Binding an alanine-rich surface on a bacterial YCII-related protein

A surface rich in alanine offers a binder few large side chains to grip. That is the problem posed by this site on a bacterial YCII-related domain-containing protein. The patch is mostly helical, with methyl groups interspersed among serines, amides and a glutamate, and a partner must match its shape while satisfying any polar groups it covers. The candidate is a minibinder of 73 residues.

Target sequence: MVHFMLEITYTVPLEQIEPIVAEHRAFLQTGYDQGLLLMAGPQNPRIGGIVIARAASLAAIQAFFANDPYQSANVAEYRFVEFNPVKHQPWLEEWVTGNVE

Starting binder sequence: SERERRAALAKLEALPEQHERVMRKLERLYAFARAEGDREGMRALRQNVPIGFRLNAIRHREIRAQLEEVERQ

Predicted starting complex, target first:
Amino acid sequence: MVHFMLEITYTVPLEQIEPIVAEHRAFLQTGYDQGLLLMAGPQNPRIGGIVIARAASLAAIQAFFANDPYQSANVAEYRFVEFNPVKHQPWLEEWVTGNVE
Amino acid sequence: SERERRAALAKLEALPEQHERVMRKLERLYAFARAEGDREGMRALRQNVPIGFRLNAIRHREIRAQLEEVERQ
């Protein structure tokens, strides 16, 4: 299992993001349902968002996010930062060491 | 309202390009995963192609339902 921090950066003004937010959040919910996502939220200032995720590989998490409404509408850029969560709260142990599927 | 109707029609007109963009991205990711011998990536990509088609169909249905609601107003 590989862990990621996703940096989503808007490439358009917020006025073009706002109409898509609900669809994007509904899309993210499918990621939570699949066990791929731990948490997500907008950056402050709101230039994009951050997502904490896991998947079998980089290509696997990229494949999931290819269906993100923000990607289909071409309104954001995604940076996938792989990291190893060697230090974490005890109650996140199942997330850190667990598997999806 | 006419504003709501116009917005819904614009969303409907954008769907083919959005769907094509998603499929093209998945195709590129698949070619890269295949070249790298990434079997888990290829599996994930095969799983996400049908999801992309399903999402496109859902968006069509939702927008048409929105147009029907506006028509009833």

Every structure and binding outcome here is predicted by computation, and none is measured.

The starting binder meets the target with two helices and the loop between them. Helix 1 runs along the target from Gln62 to Asn74, the loop reaches Ser57, and helix 2 touches Ala56, Ala60, Ala63, Asn67 and Glu23. Each variant is made from, and compared with, the best design so far, called the incumbent.

1. Isoleucine in place of Val22, valine in place of Ala33 and glutamate in place of Arg59 give what is predicted to be a far poorer binder than the incumbent. In the starting design, Val22 rests on target Ser72, Ala33 grazes target Ala59, and Arg59 forms a salt bridge with target Glu23. The variant cannot be placed reliably on the target. Repulsion between the glutamates is a plausible cause, although the three mutations are not separated. The starting design stays.

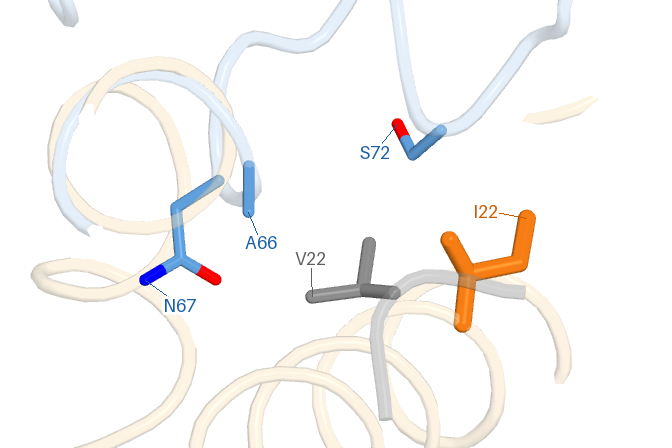
Isoleucine (orange) in place of binder Val22 (gray), laid onto the incumbent's pose, with target Ala66, Asn67 and Ser72 in blue. The close-ups each come from a single predicted structure, whose polar contacts are dashed; the text goes by what most predictions agree on, which may be fewer bonds.

2. Once tyrosine is put in place of Gln18, the predicted interaction is severely undermined. The glutamine, on helix 1, lies against target Ser72 and Ala73, whereas the variant has no dependable binding geometry. A rigid aromatic ring may fit poorly where a flexible amide can settle. The mutation is dropped.

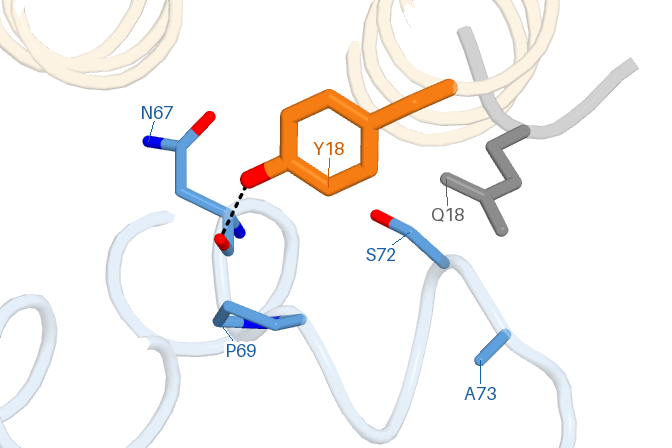
Tyrosine in place of binder Gln18, with target Asn67, Pro69, Ser72 and Ala73.

3. The variant with methionine in place of Gly41 seems, as modelled, to bind far less strongly than the incumbent. Gly41, on helix 2, just brushes target Ser57, Ala59 and Ala60. No convincing complex forms with methionine, which suggests that the lack of a side chain lets the helix approach closely. Glycine is retained.

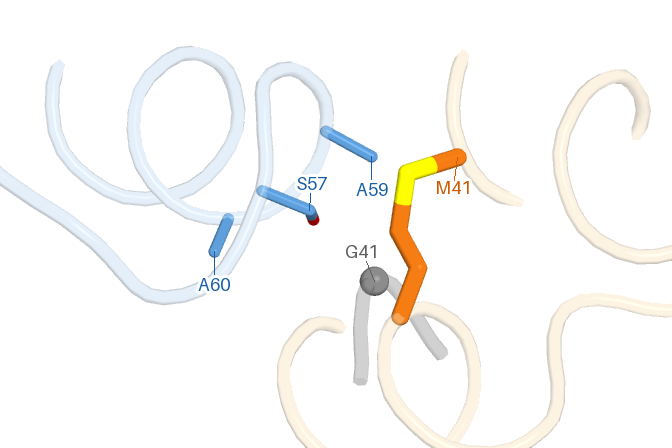
Methionine in place of binder Gly41, laid onto the incumbent's pose beside target Ser57, Ala59 and Ala60.

4. According to the model, serine in place of Arg21, phenylalanine in place of Asn48 and leucine in place of Arg59 likely diminish binding greatly. Arg21 hydrogen-bonds to the backbone of target Ser72 and leans on Asn74. Binder Asn48 touches target Ala63 and shares a backbone hydrogen bond with Asn67, while binder Arg59 pairs with target Glu23. Neither arginine's replacement has its charge or reach, which may explain why the variant finds no clear position, but the phenylalanine could also contribute. None is kept.

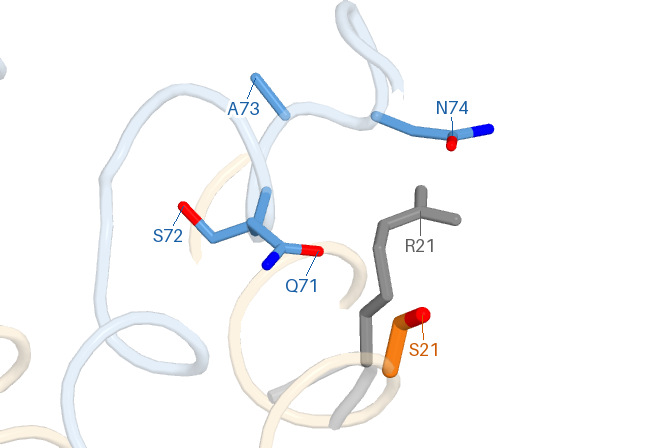
Serine in place of binder Arg21, laid onto the incumbent's pose beside target Gln71, Ser72, Ala73 and Asn74.

5. Valine in place of Leu26, valine in place of Ala33 and leucine in place of Gly41 are expected to make a much poorer binder. Leu26, on helix 1, covers target Ala63 and Ala66, a natural pairing of nonpolar groups. The variant's placement is uncertain. Valine may fall short of those methyls, though bulk at position 41 could be enough by itself, as variant 3 suggests. The incumbent stands.

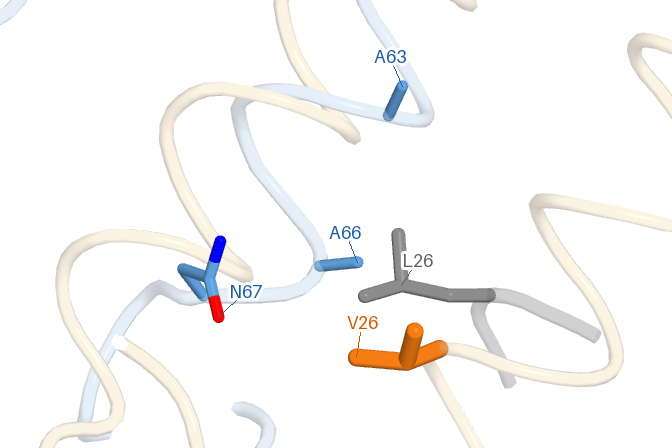
Valine in place of binder Leu26, laid onto the incumbent's pose beside target Ala63, Ala66 and Asn67.

6. With isoleucine in place of Gly41, the computed interaction is badly weakened. The glycine's close approach to target Ser57, Ala59 and Ala60 gives way to an ill-defined complex. A branched side chain appears no easier to accommodate than flexible methionine, and it is discarded.

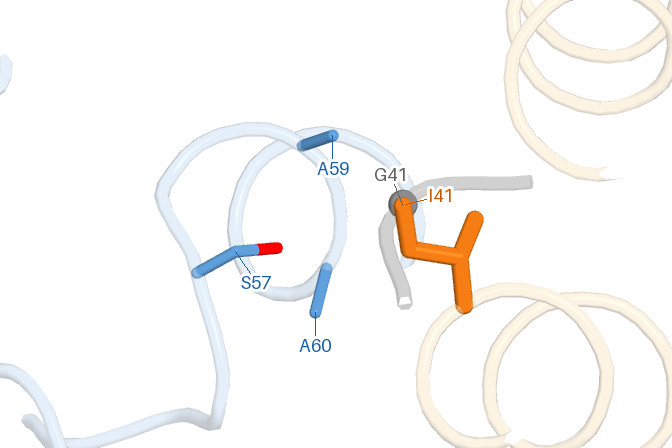
Isoleucine in place of binder Gly41, with target Ser57, Ala59 and Ala60.

7. The variant with histidine in place of Asp38 is predicted to bind much less strongly. Asp38, in the binder's loop, hydrogen-bonds to target Ser57, and without it no reliable arrangement emerges. A compact carboxylate is a good acceptor for serine, and the larger, mostly neutral imidazole probably cannot reproduce its geometry. Aspartate stays.

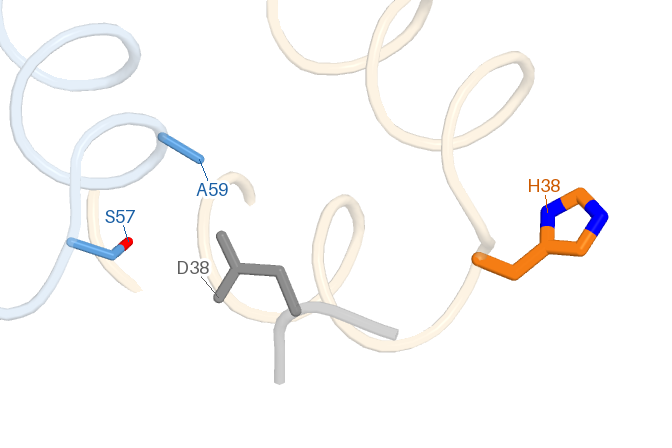
Histidine in place of binder Asp38, laid onto the incumbent's pose beside target Ser57 and Ala59.

8. From what the model says, valine in place of Gly41 likely diminishes binding sharply. Valine is the smallest of the four replacements tried opposite target Ser57, Ala59 and Ala60, yet it too leaves the complex unresolved and is rejected. The faintness of glycine's contacts apparently does not mean that there is room to fill.

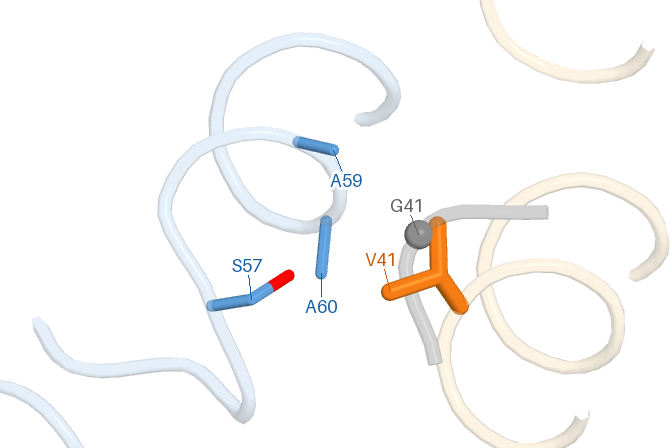
Valine in place of binder Gly41, with target Ser57, Ala59 and Ala60.

9. Glycine in place of Gln18, valine in place of Asn48 and tyrosine in place of Gly52 yield a far poorer predicted binder. The first removes the side chain lying on target Ser72 and Ala73. The second alters a partner of target Ala63 and Asn67, and the third puts a ring where glycine only skims that asparagine. With no trustworthy structure, lost packing and new crowding cannot be told apart. All three are dropped.

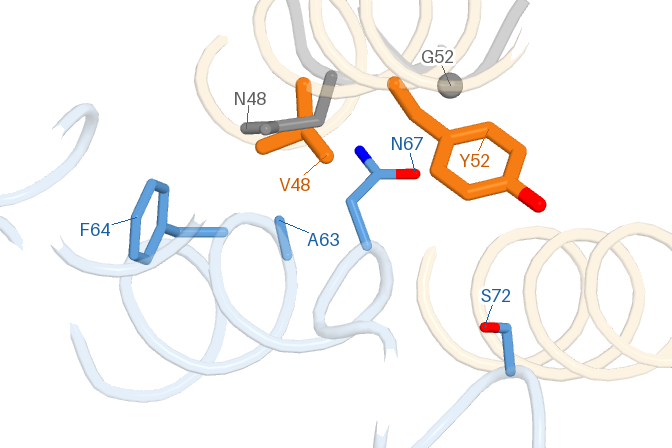
Valine in place of binder Asn48 and tyrosine in place of Gly52, laid onto the incumbent's pose beside target Ala63, Phe64, Asn67 and Ser72.

10. Once histidine stands in place of Lys25, the modelled interaction is undermined, though less severely than in the preceding variants. This helix 1 lysine stretches over target Ala66 and Gln71 and hydrogen-bonds to the glutamine. The variant has no assured placement, perhaps because histidine is too short to deliver a donor to the same spot. Lysine remains.

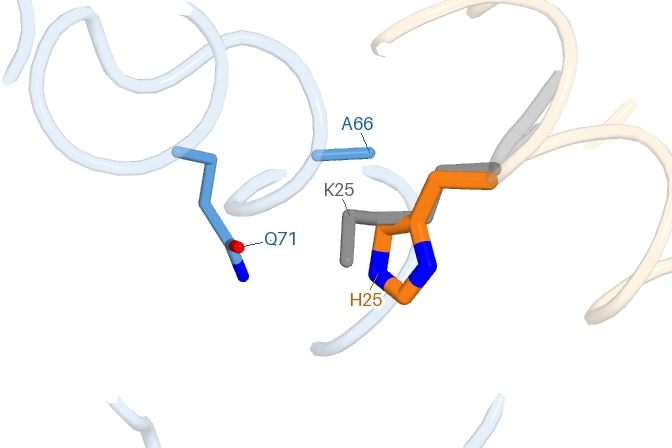
Histidine in place of binder Lys25, with target Ala66 and Gln71.

11. The variant with lysine in place of Arg43, valine in place of Asn48 and leucine in place of Ile51 appears in the prediction to bind far less strongly. Arg43 has no consistent contact with the target, and Ile51 only grazes target Asn67. Suspicion therefore falls on the loss of binder Asn48, shared with variant 9, but that mutation is not isolated and the new complex is too uncertain to inspect. The incumbent is unchanged.

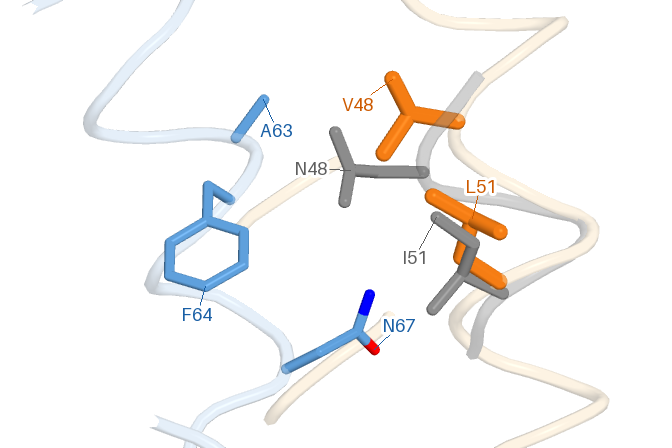
Valine in place of binder Asn48 and leucine in place of Ile51, laid onto the incumbent's pose beside target Ala63, Phe64 and Asn67.

12. By the model's account, asparagine in place of Val22 likely reduces binding greatly. Valine sits against target Ser72, whereas the variant settles nowhere with confidence. Covering an amide without supplying hydrogen-bond partners is costly, and that may be the penalty here. Valine is kept.

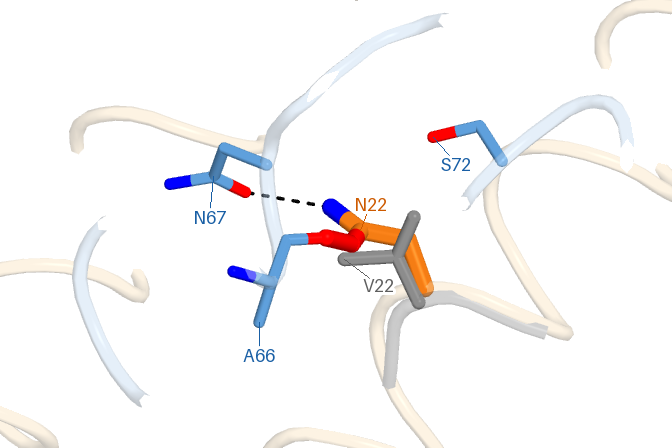
Asparagine in place of binder Val22, with target Ala66, Asn67 and Ser72.

13. Isoleucine in place of Leu29 makes what is predicted to be a far better binder than the incumbent. Leucine at this helix 1 position contacts target Gln62, and isoleucine keeps that contact while also reaching Ala59. Because the two are isomers, the gain presumably comes from shape, with a branch nearer the backbone suiting the low alanine surface. This variant becomes the incumbent.

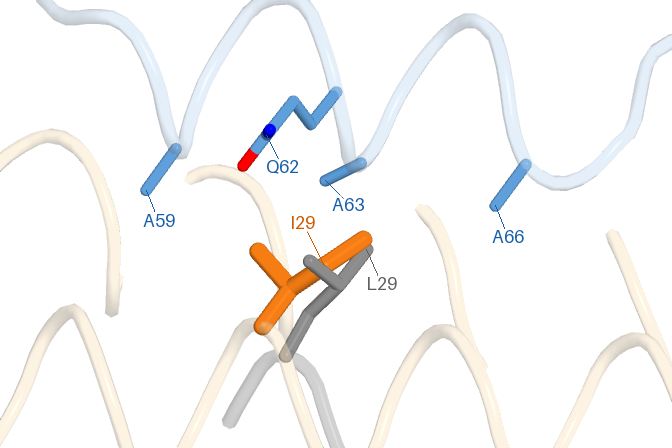
Isoleucine in place of binder Leu29, with target Ala59, Gln62, Ala63 and Ala66.

14. With valine in place of Ile51, alanine in place of Ile58 and arginine in place of Glu62, the computed interaction is strengthened. All three lie on helix 2. Val51 nestles against target Asn67, which isoleucine hardly met, and position 58 has no steady contact before or after. Arg62, unlike the glutamate it replaces, joins binder Arg59 in pairing with target Glu23. Better charge complementarity and closer packing are both plausible contributors, and all three mutations are carried forward.

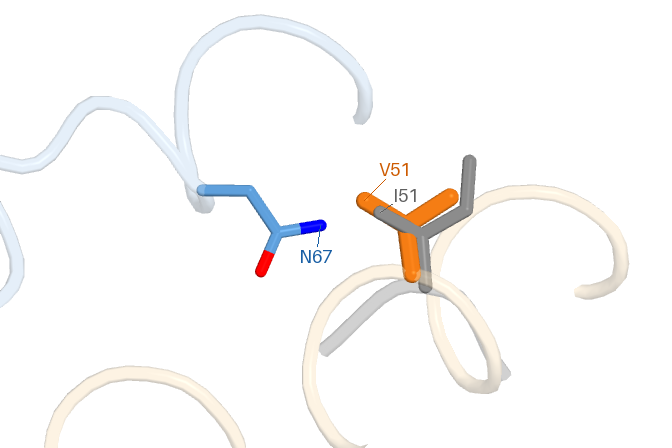
Valine in place of binder Ile51, with target Asn67.

15. The variant with alanine in place of Leu45 seems, as modelled, to bind more strongly than the incumbent. Leucine, on helix 2, presses on target Ala63. Alanine scarcely reaches it, but binder Ile29 now packs there. Trimming one side chain may thus let the neighbouring helix sit closer to the target. The mutation is adopted.

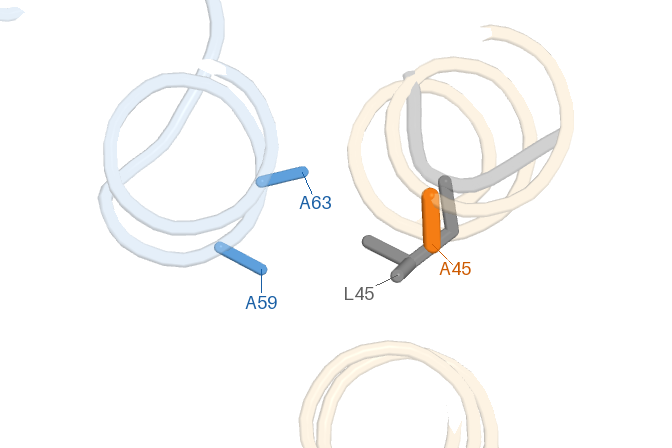
Alanine in place of binder Leu45, with target Ala59 and Ala63.

16. The model indicates that methionine in place of Lys25 likely diminishes binding greatly. In the incumbent, lysine hydrogen-bonds to target Gln71, while the variant gives no credible complex. Methionine is long and flexible but has neither a charge nor a side-chain donor. Together with variant 10, this suggests that the position needs both reach and a polar tip. Lysine stays.

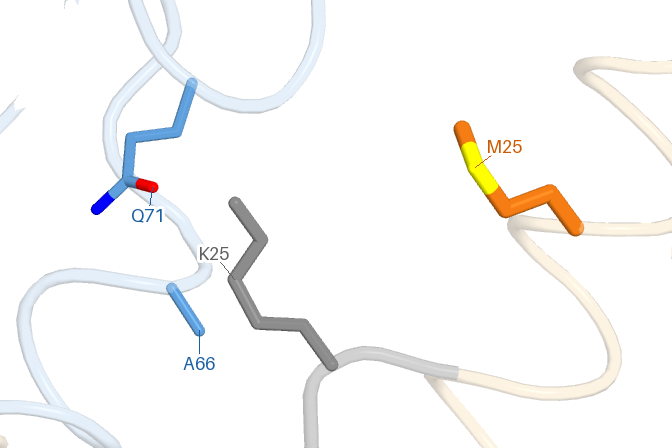
Methionine in place of binder Lys25, laid onto the incumbent's pose beside target Ala66 and Gln71.

17. Valine in place of Ala44 gives a binder predicted to be on par with the incumbent. Alanine, on helix 2, contacts target Ala60. Valine extends to Ala63 as well, and binder Asn48 gains a hydrogen bond to target Asn67. The contacts do not explain why these additions bring no advantage. The mutation is not carried forward.

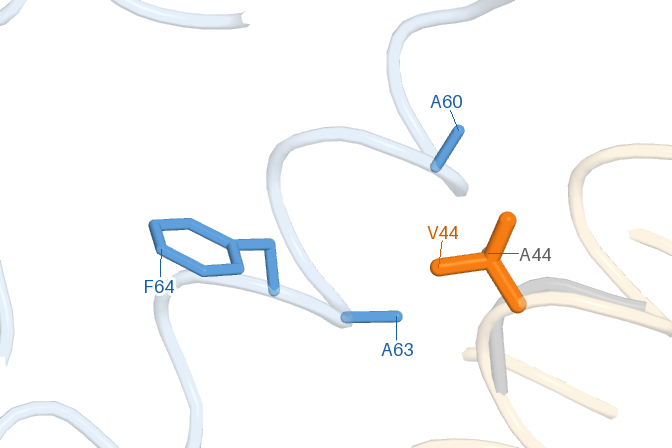
Valine in place of binder Ala44, with target Ala60, Ala63 and Phe64.

The best design overall is variant 15, which carries Ile29, Ala45, Val51, Ala58 and Arg62. Its interface is modelled with confidence, and it is predicted to bind far better than the starting design.

Final binder sequence: SERERRAALAKLEALPEQHERVMRKLERIYAFARAEGDREGMRAARQNVPVGFRLNAARHRRIRAQLEEVERQ

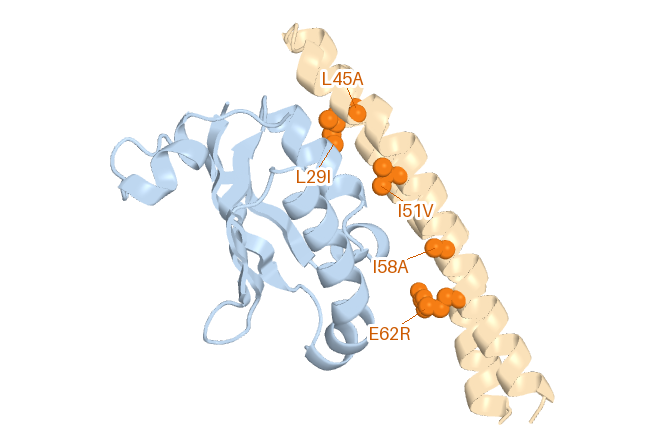
The final complex, with the target in pale blue, the binder in pale orange and the side chains that differ from the start as orange spheres.

The predictions favor a binder that lies close against the target's alanines. On helix 1, this means aliphatic side chains at Val22, Leu26 and Ile29, with isoleucine strongly preferred to leucine at the last. On helix 2, it means small residues: glycine at 41, alanine at 45, and either alanine or valine at 44. Further along, binder Asn48, Val51 and Leu55 gather around target Asn67, although none is tested alone.

Around this core, the favored design matches the target's polar groups. Single mutations support binder Gln18 against target Ser72 and Ala73, a long donor at binder Lys25 for target Gln71, and a compact acceptor at binder Asp38 for target Ser57. Combined mutations give less direct support for binder Arg21 at the backbone of target Ser72, and for binder Arg59 and Arg62 at target Glu23. The predictions argue against bulk at binder positions 41 and 45, tyrosine at 18, an amide at 22, the loss of these hydrogen-bonding side chains and, more tentatively, acidic residues facing target Glu23.